The surface this nanobody covers on the HPt domain-containing protein from Heliomicrobium is mostly helical, with a short stretch of loop. It mixes hydrophobic side chains with polar ones, including several glutamates.

Target sequence: MSFVLSEAAASLMLTPEEFREALAIFFEEAENTLAGIDEALPNGDGKALKALLHDLKGSAFNFRVDDVGEMARSLEACALSGDLEQICRELPNLRGELARIKALVDL

Starting nanobody: QVQLVESGGGSAQPGGSLRLSCAVSGSDFYLVLMGWFRQAPGKQRELVARINDAEGLKNYADSVKGRFTISRDNGWNTVYLQSNSLKPEDSAVYYCNVRVIRLGPISLKDYWGQGTQVTVSS

Modelled complex:
């Protein structure tokens, strides 16, 4: 389902402007999480990857960024099974979706 | 780690005034919305007034428009409800409510005060 700012904001009982301000904080935290993932991948730290992807999954769904949430859920499963190559292959898609939504809401 | 301290409730005569306050403290959060709800015996909790942090936009229940004013303190996380022209129908427990963004992991959360009684004599 495509992200629509006004619909997502309404589902949280927020105005679009209130929600945009909340989203700015979400995107900043998502970038911090991605930086942590970048550090964990070359070290093969599956435990850290699982925790970071779990956190990103929860926050993305909470902020109605559902496609990112689904991607994070899939990559968390990869971390659990030790499939770090799959994480490397799919992480750019997650980054791309974050960037798309950030641009769509003028952040 | 979010704490709410409500004050200012009590008794009033019809036509009187009360000023409610709610101080929000703690760490690792950003405020999004602050407001007041009320609940009379045998009724559901209802919104009275809310104010957003970013633009100071205010929203009031129809039953209190023109009589109640919500405001907040610059620099401190305190919300006020100035309740004028009080009626017996305003008697209720008033609850402070805040919606915040909690940090690490980031989430939207609601917090509620314990409630403060407002009683307007008939």
């Amino acid at each position: 389902m495509s992200f629509v700012l006004s619909e997502a904001a309404a589902s949280l009982m927020l105005t679009p402007e209130e929600f945009r301000e909340a989203l700015a904080i979400f995107f900043e935290e998502a970038e911090n999480t991605l930086a942590g993932i970048d550090e964990a991948l070359p070290n093969g730290d599956g435990k850290a990857l699982k925790a970071l992807l779990h956190d990103l999954k929860g926050s993305a769904f909470n902020f109605r960024v559902d496609d990112v949430g689904e991607m994070a859920r899939s990559l968390e499963a990869c971390a659990l099974s030790g499939d770090l190559e799959q994480i490397c292959r799919e992480l750019p898609n997650l980054r791309g979706e974050l960037a798309r939504i950030k641009a769509l809401v003028d952040l | 780690q979010v704490q709410l301290v409500e004050s200012g409730g009590g008794s009033a005569q019809p036509g009187g005034s009360l000023r409610l306050s709610c101080a929000v403290s703690g760490s690792d959060f950003y405020l999004v919305l602050m407001g007041w709800f009320r609940q009379a015996p045998g009724k559901q909790r209802e919104l009275v007034a809310r104010i957003n942090d970013a633009e100071g936009l205010k929203n009031y229940a129809d039953s209190v428009k023109g009589r109640f004013t919500i405001s907040r303190d610059n620099g401190w996380n305190t919300v006020y409800l100035q309740s004028n022209s009080l009626k017996p129908e305003d008697s209720a427990v008033y609850y402070c409510n805040v919606r915040v963004i909690r940090l690490g992991p980031i989430s939207l959360k609601d917090y509620w005060g314990q409630g403060t009684q407002v009683t307007v004599s008939s």

Every structure and binding outcome here is a computed best guess, not a measurement. Residues are numbered sequentially along each chain, without an antibody scheme. Each step starts from the baseline, the best design so far.

## Step 1: Ile106 to Asn

Were the binder to take on Ile106 to Asn, the predicted result would be a loss of binding. In the CDR3 loop, Ile106 rests against the target's Ile25, Phe26, Glu29 and Phe63. With Asn there is no reliable bound arrangement, probably because an amide suits this largely greasy patch poorly. Ile106 stays.

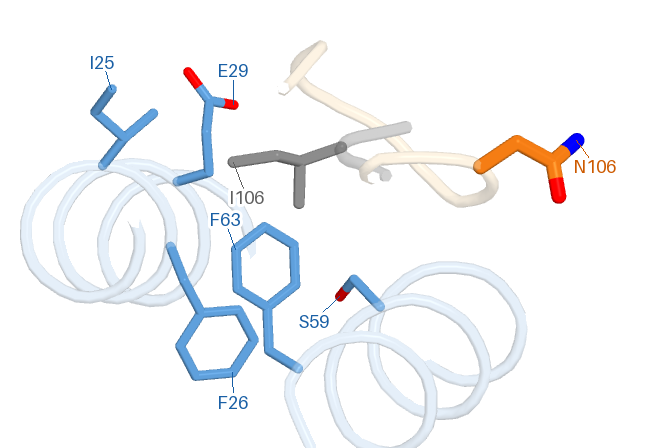
Ile106 to Asn overlaid on the earlier pose, with the old side chain gray, the new one orange, and target Ile25, Phe26, Glu29, Ser59 and Phe63 blue. Throughout, dashed lines are the polar contacts of just the one model drawn; the discussion ignores those that don't recur across predictions.

## Step 2: Tyr30 to Arg

Tyr30 to Arg against this target: a predicted wash. Both side chains reach from CDR1 to the target's Ile25, and Arg adds a salt bridge to its Glu28. Losses elsewhere, including hydrogen bonds to target Met13 and Glu18, may cancel that gain. The baseline keeps Tyr30.

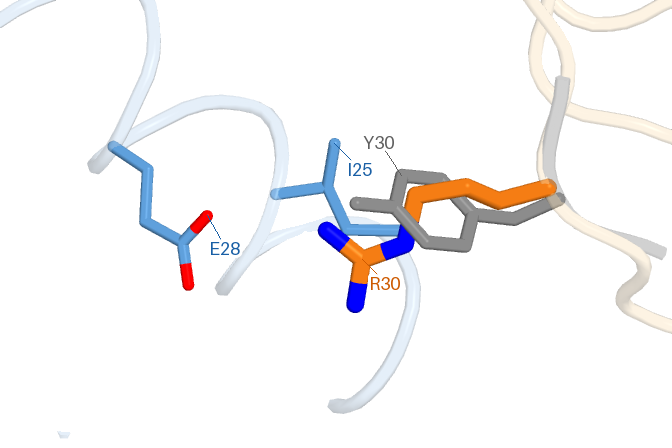
Tyr30 to Arg, with target Ile25 and Glu28.

## Step 3: Val32 to Tyr, Leu33 to Trp

Given Val32 to Tyr and Leu33 to Trp, the variant is expected to bind less well than the baseline. In CDR1, Val32 only grazes the target's Leu14, while Leu33 sits against it. The variant cannot be placed with confidence and is dropped. Crowding is plausible, though either ring could be responsible.

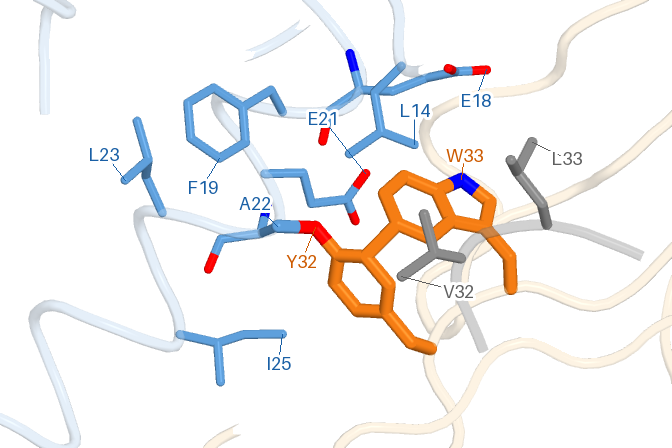
Val32 to Tyr and Leu33 to Trp, with target residues including Leu14, Glu18 and Ala22.

## Step 4: Ile106 to Asp

Think of Ile106 to Asp as a predicted downgrade to binding. No convincing complex emerges, and the change is discarded. Asp would bring a negative charge to where Ile meets the target's phenylalanines, likely paying to shed water while also repelling target Glu29.

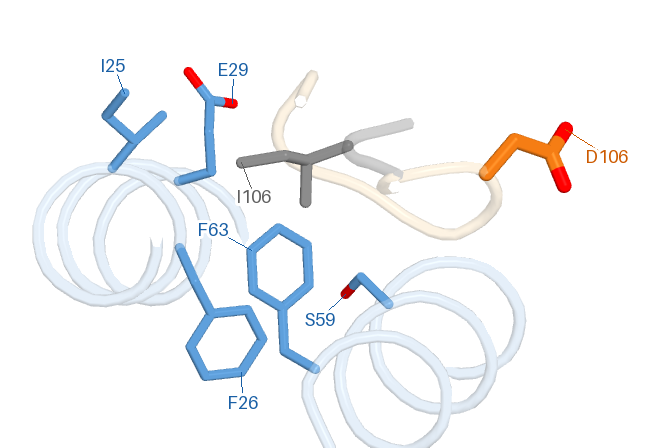
Ile106 to Asp on the earlier pose, with target Ile25, Phe26, Glu29, Ser59 and Phe63.

## Step 5: Glu55 to Arg, Arg99 to Pro

Were the binder to adopt Glu55 to Arg and Arg99 to Pro, modelled binding would weaken. Glu55 in CDR2 lies near the target's like-charged Glu17 and Glu21, so Arg looks attractive there. But Arg99 in CDR3 hydrogen-bonds to the backbone of target Leu12, which Pro cannot do. The variant's placement is uncertain and the two effects are inseparable, so neither change is kept.

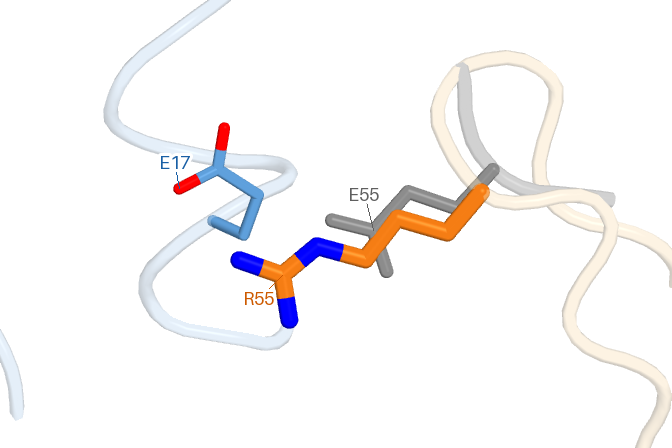
Glu55 to Arg on the earlier pose, with target Glu17.

## Step 6: Leu108 to Gln

Leu108 to Gln: a predicted impairment. This CDR3 leucine nestles against the target's Leu12 and Phe63, while its backbone hydrogen-bonds to target Asn62. Gln yields no dependable pose, suggesting that the spot prefers a nonpolar side chain. Leu108 remains.

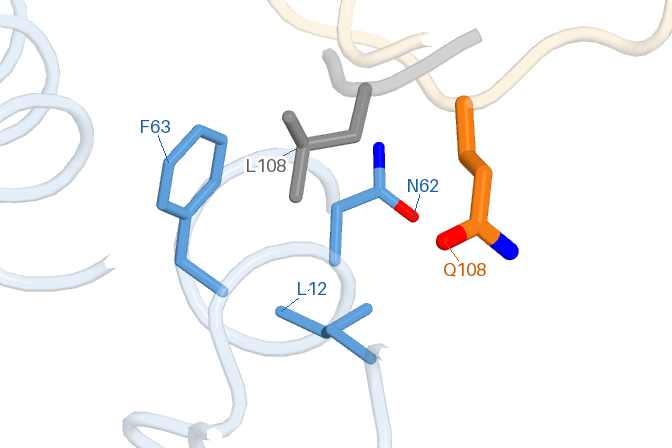
Leu108 to Gln, with target Leu12, Asn62 and Phe63.

## Step 7: Ile106 to Glu

Given Ile106 to Glu, binding is expected to fall short of the baseline. Glu reaches farther than Asp, yet it too leaves the binder without a clear docking position. Extra length apparently cannot make up for a charge beside the target's Phe26 and Phe63, and the baseline holds.

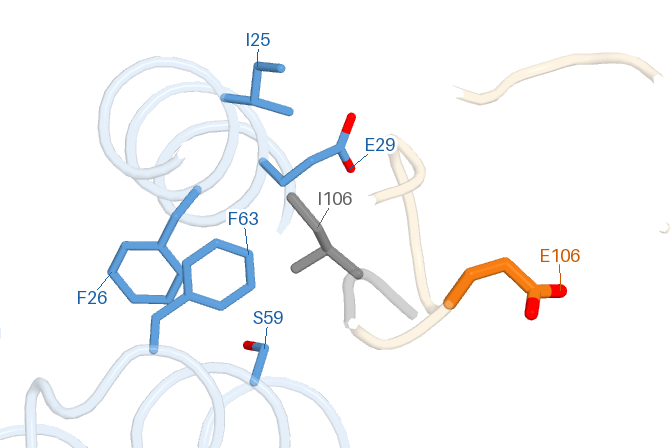
Ile106 to Glu on the earlier pose, with target Ile25, Phe26, Glu29, Ser59 and Phe63.

## Step 8: Tyr30 to Asp, Ile101 to Pro

Think of Tyr30 to Asp with Ile101 to Pro as a computed downgrade. Tyr30 leans on the target's Ile25, and Ile101 in CDR3 covers its Ala22, Ile25 and Phe63. The variant has no trustworthy pose and is set aside. Either change could cost hydrophobic contact, and Pro may also bend the loop.

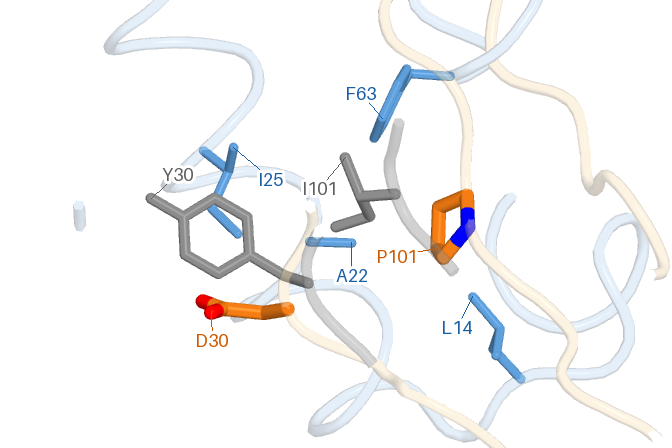
Tyr30 to Asp and Ile101 to Pro on the earlier pose, with target Leu14, Ala22, Ile25 and Phe63.

## Step 9: Glu55 to Val

Were the binder to take on Glu55 to Val, predicted binding would stay about the same. Val removes the negative charge near target Glu17 and Glu21, but makes no lasting contact of its own. Perhaps the repulsion is mild, or its relief is offset by lost packing against target Glu17. Glu55 stays.

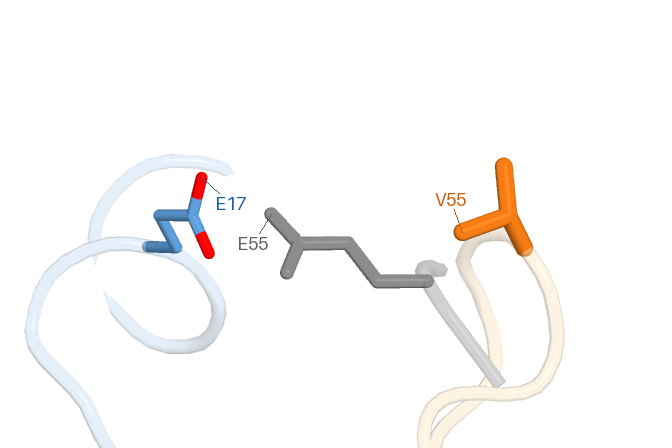
Glu55 to Val, with target Glu17.

## Step 10: Arg50 to Thr, Ile106 to Asn

Arg50 to Thr with Ile106 to Asn: an expected impairment. Arg50 in CDR2 forms a salt bridge with the target's Glu18 and a hydrogen bond to its Met13 backbone. The variant cannot be docked reliably and is dropped. Since Asn106 does that alone, we learn little about Thr50.

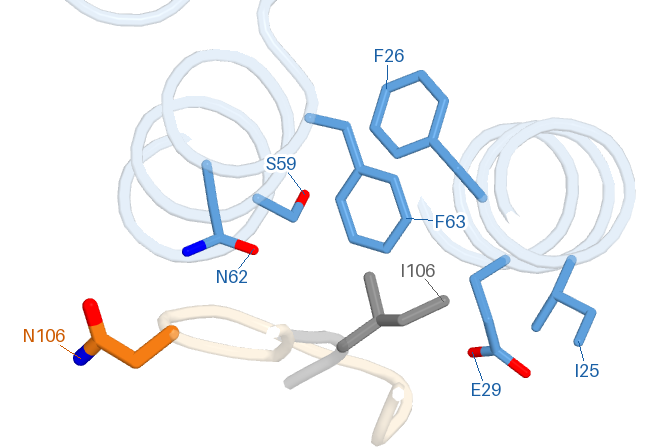
Ile106 to Asn on the earlier pose, with target residues including Phe26, Asn62 and Phe63.

## Step 11: Ile106 to Leu

Given Ile106 to Leu, the variant is expected to far surpass the baseline in binding. Leu keeps contact with the target's Phe26, Glu29 and Phe63, trades its Ile25 for Ser59, and gains backbone hydrogen bonds to target Ser59 and Asn62. Moving the side chain's branch one carbon outward may let the loop settle closer.

Elsewhere, binder Tyr30 gains a hydrogen bond to target Glu29, and binder Asn52 switches from target Glu18 to Glu21. The binder's Arg99 replaces its Arg50 in bonding to the target's Met13 backbone, while binder Leu33 slips off target Leu14. This becomes the baseline.

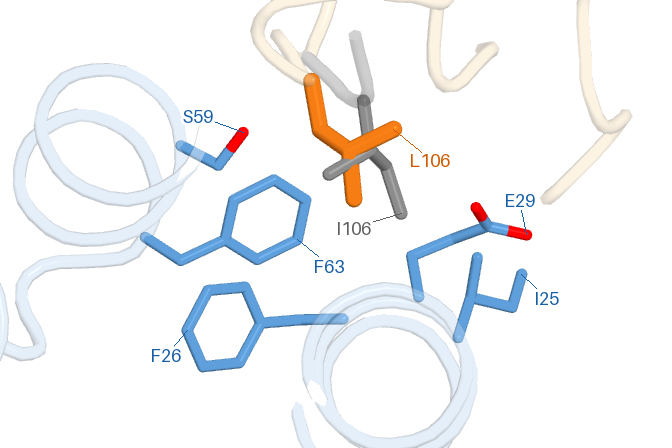
Ile106 to Leu, with target Ile25, Phe26, Glu29, Ser59 and Phe63.

## Step 12: Ile101 to Arg

Think of Ile101 to Arg as a large predicted downgrade. Ile lies against the target's Ala22, Ile25 and Phe63, whereas Arg gives no credible complex. A long, charged side chain probably fits badly among these nonpolar neighbours, despite the acids elsewhere on the target. Ile101 is retained.

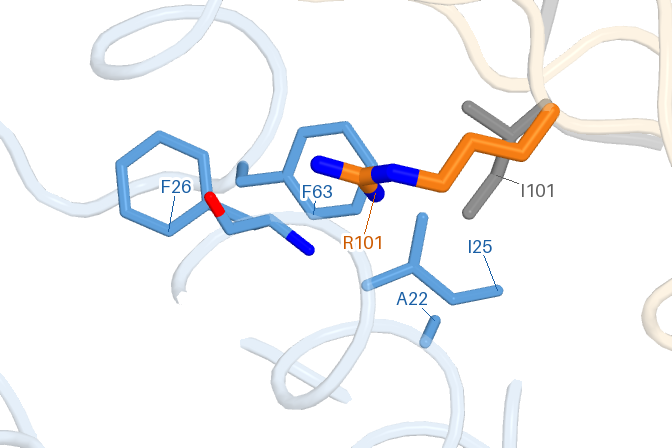
Ile101 to Arg on the earlier pose, with target Ala22, Ile25, Phe26 and Phe63.

## Step 13: Asn52 to Tyr

Were the binder to adopt Asn52 to Tyr, the computed result would be a large loss of binding. Asn52 in CDR2 touches and hydrogen-bonds to the target's Glu21, while Tyr makes those contacts with its Glu18 instead. The bulky ring may keep the loop from sitting well, though the contacts alone do not explain so steep a loss. The change is discarded.

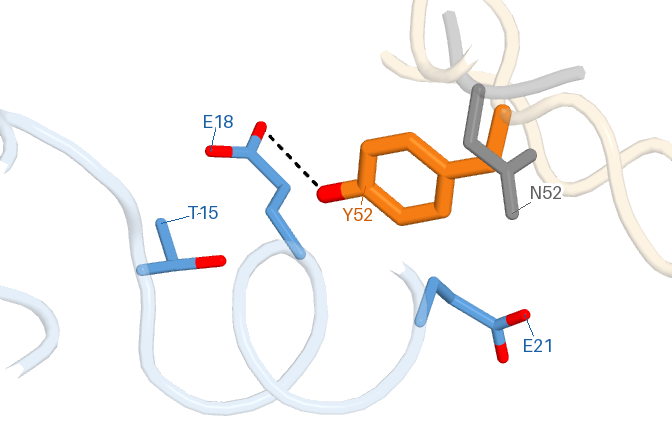
Asn52 to Tyr, with target Thr15, Glu18 and Glu21.

## Step 14: Asn52 to Ser, Leu106 to Met

Asn52 to Ser with Leu106 to Met: a predicted improvement. Met preserves Leu's contacts, and Ser keeps the hydrogen bond to target Glu21, which now also bonds to the backbones of binder Ala54 and Glu55. The smaller Ser may let CDR2 wrap around that carboxylate, or flexible Met may fit its patch better. Neither can take sole credit, and both enter the baseline.

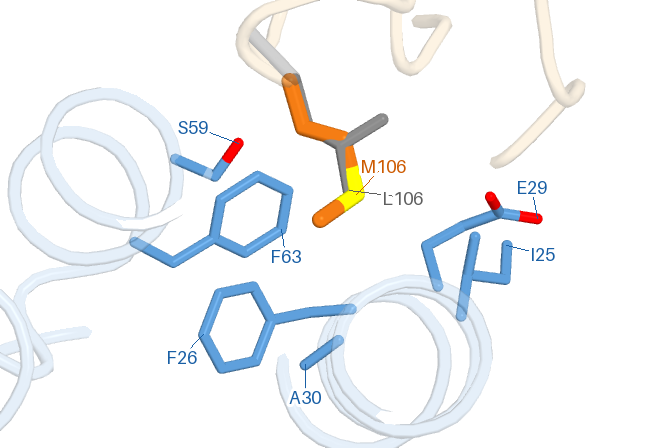
Leu106 to Met, with target Ile25, Phe26, Glu29, Ala30, Ser59 and Phe63.

## Step 15: Asp53 to Ile, Ala54 to Asn

Given Asp53 to Ile and Ala54 to Asn, the variant is expected to roughly equal the baseline in binding. In CDR2, Asp53 only brushes target Glu21, whereas Ile53 makes a backbone hydrogen bond to it. Asn54 repeats Ala's contacts, and binder Ser107 newly meets target Asn62. These CDR2 side chains may matter little because the backbone does the bonding. Neither change is kept.

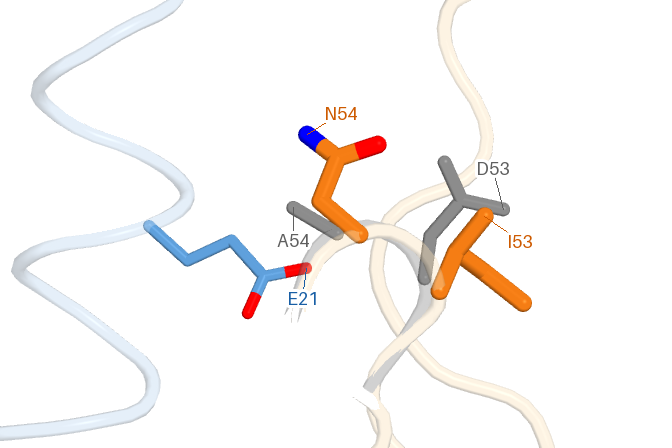
Asp53 to Ile and Ala54 to Asn, with target Glu21.

## Step 16: Leu33 to Ala

Think of Leu33 to Ala as a severe downgrade to modelled binding. In the current baseline, Leu33 presses against the target's Leu14 and Glu18, while Ala scarcely reaches the latter. Binder Ser52 and Glu55 also lose their hydrogen bonds to target Glu21, which now has the binder's like-charged Asp53 nearby. Leu33 seems to help hold CDR2 in position, and it stays.

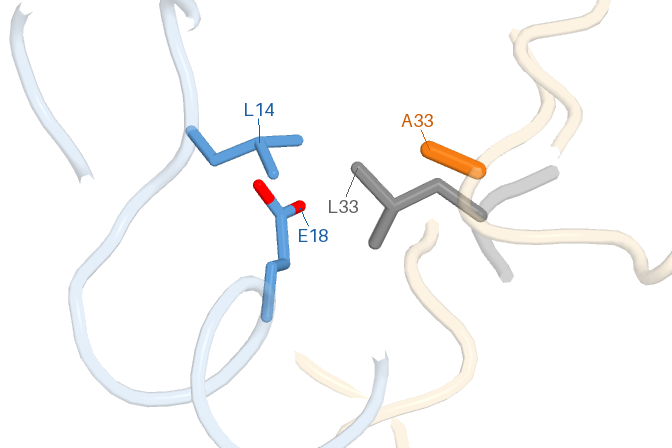
Leu33 to Ala, with target Leu14 and Glu18.

## What this target wants

The best design comes from step 14 and is predicted to bind far better than the start, with a confidently modelled interface. Its net changes are Asn52 to Ser and Ile106 to Met, the latter by way of Leu.

Final sequence: QVQLVESGGGSAQPGGSLRLSCAVSGSDFYLVLMGWFRQAPGKQRELVARISDAEGLKNYADSVKGRFTISRDNGWNTVYLQSNSLKPEDSAVYYCNVRVIRLGPMSLKDYWGQGTQVTVSS

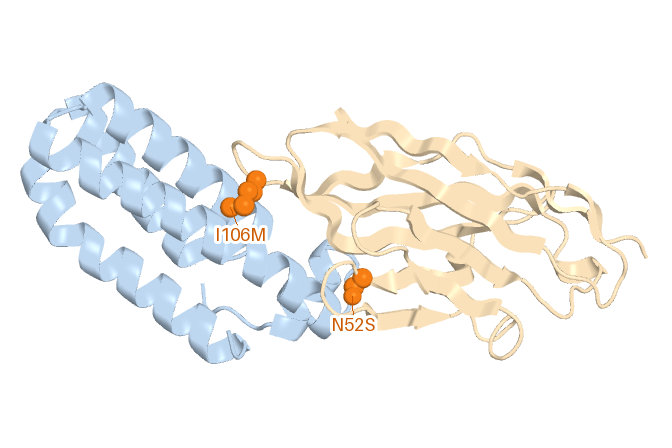
The final complex, with the target pale blue, the binder pale orange, and the changed Ser52 and Met106 side chains as orange spheres.

The predictions favor a hydrophobic CDR3, with Ile101, Leu108 and Met or Leu at 106 covering the target around Leu12, Ile25, Phe26 and Phe63. Shape counts as well as greasiness at binder position 106, where Leu and Met allow backbone hydrogen bonds to target Ser59 and Asn62 that Ile lacks.

They also favor a small polar residue at binder position 52, joining the CDR2 backbone in holding target Glu21, and Leu at binder position 33 against target Leu14 and Glu18. The binder's Tyr30 and Arg99 add hydrogen bonds, though neither is shown to be essential.

They argue against polar or charged side chains at the binder's three hydrophobic CDR3 positions, a bulky ring at 52, and trimming 33 to Ala. Adding a salt bridge from position 30 or removing the charge at 55 brings no clear predicted gain.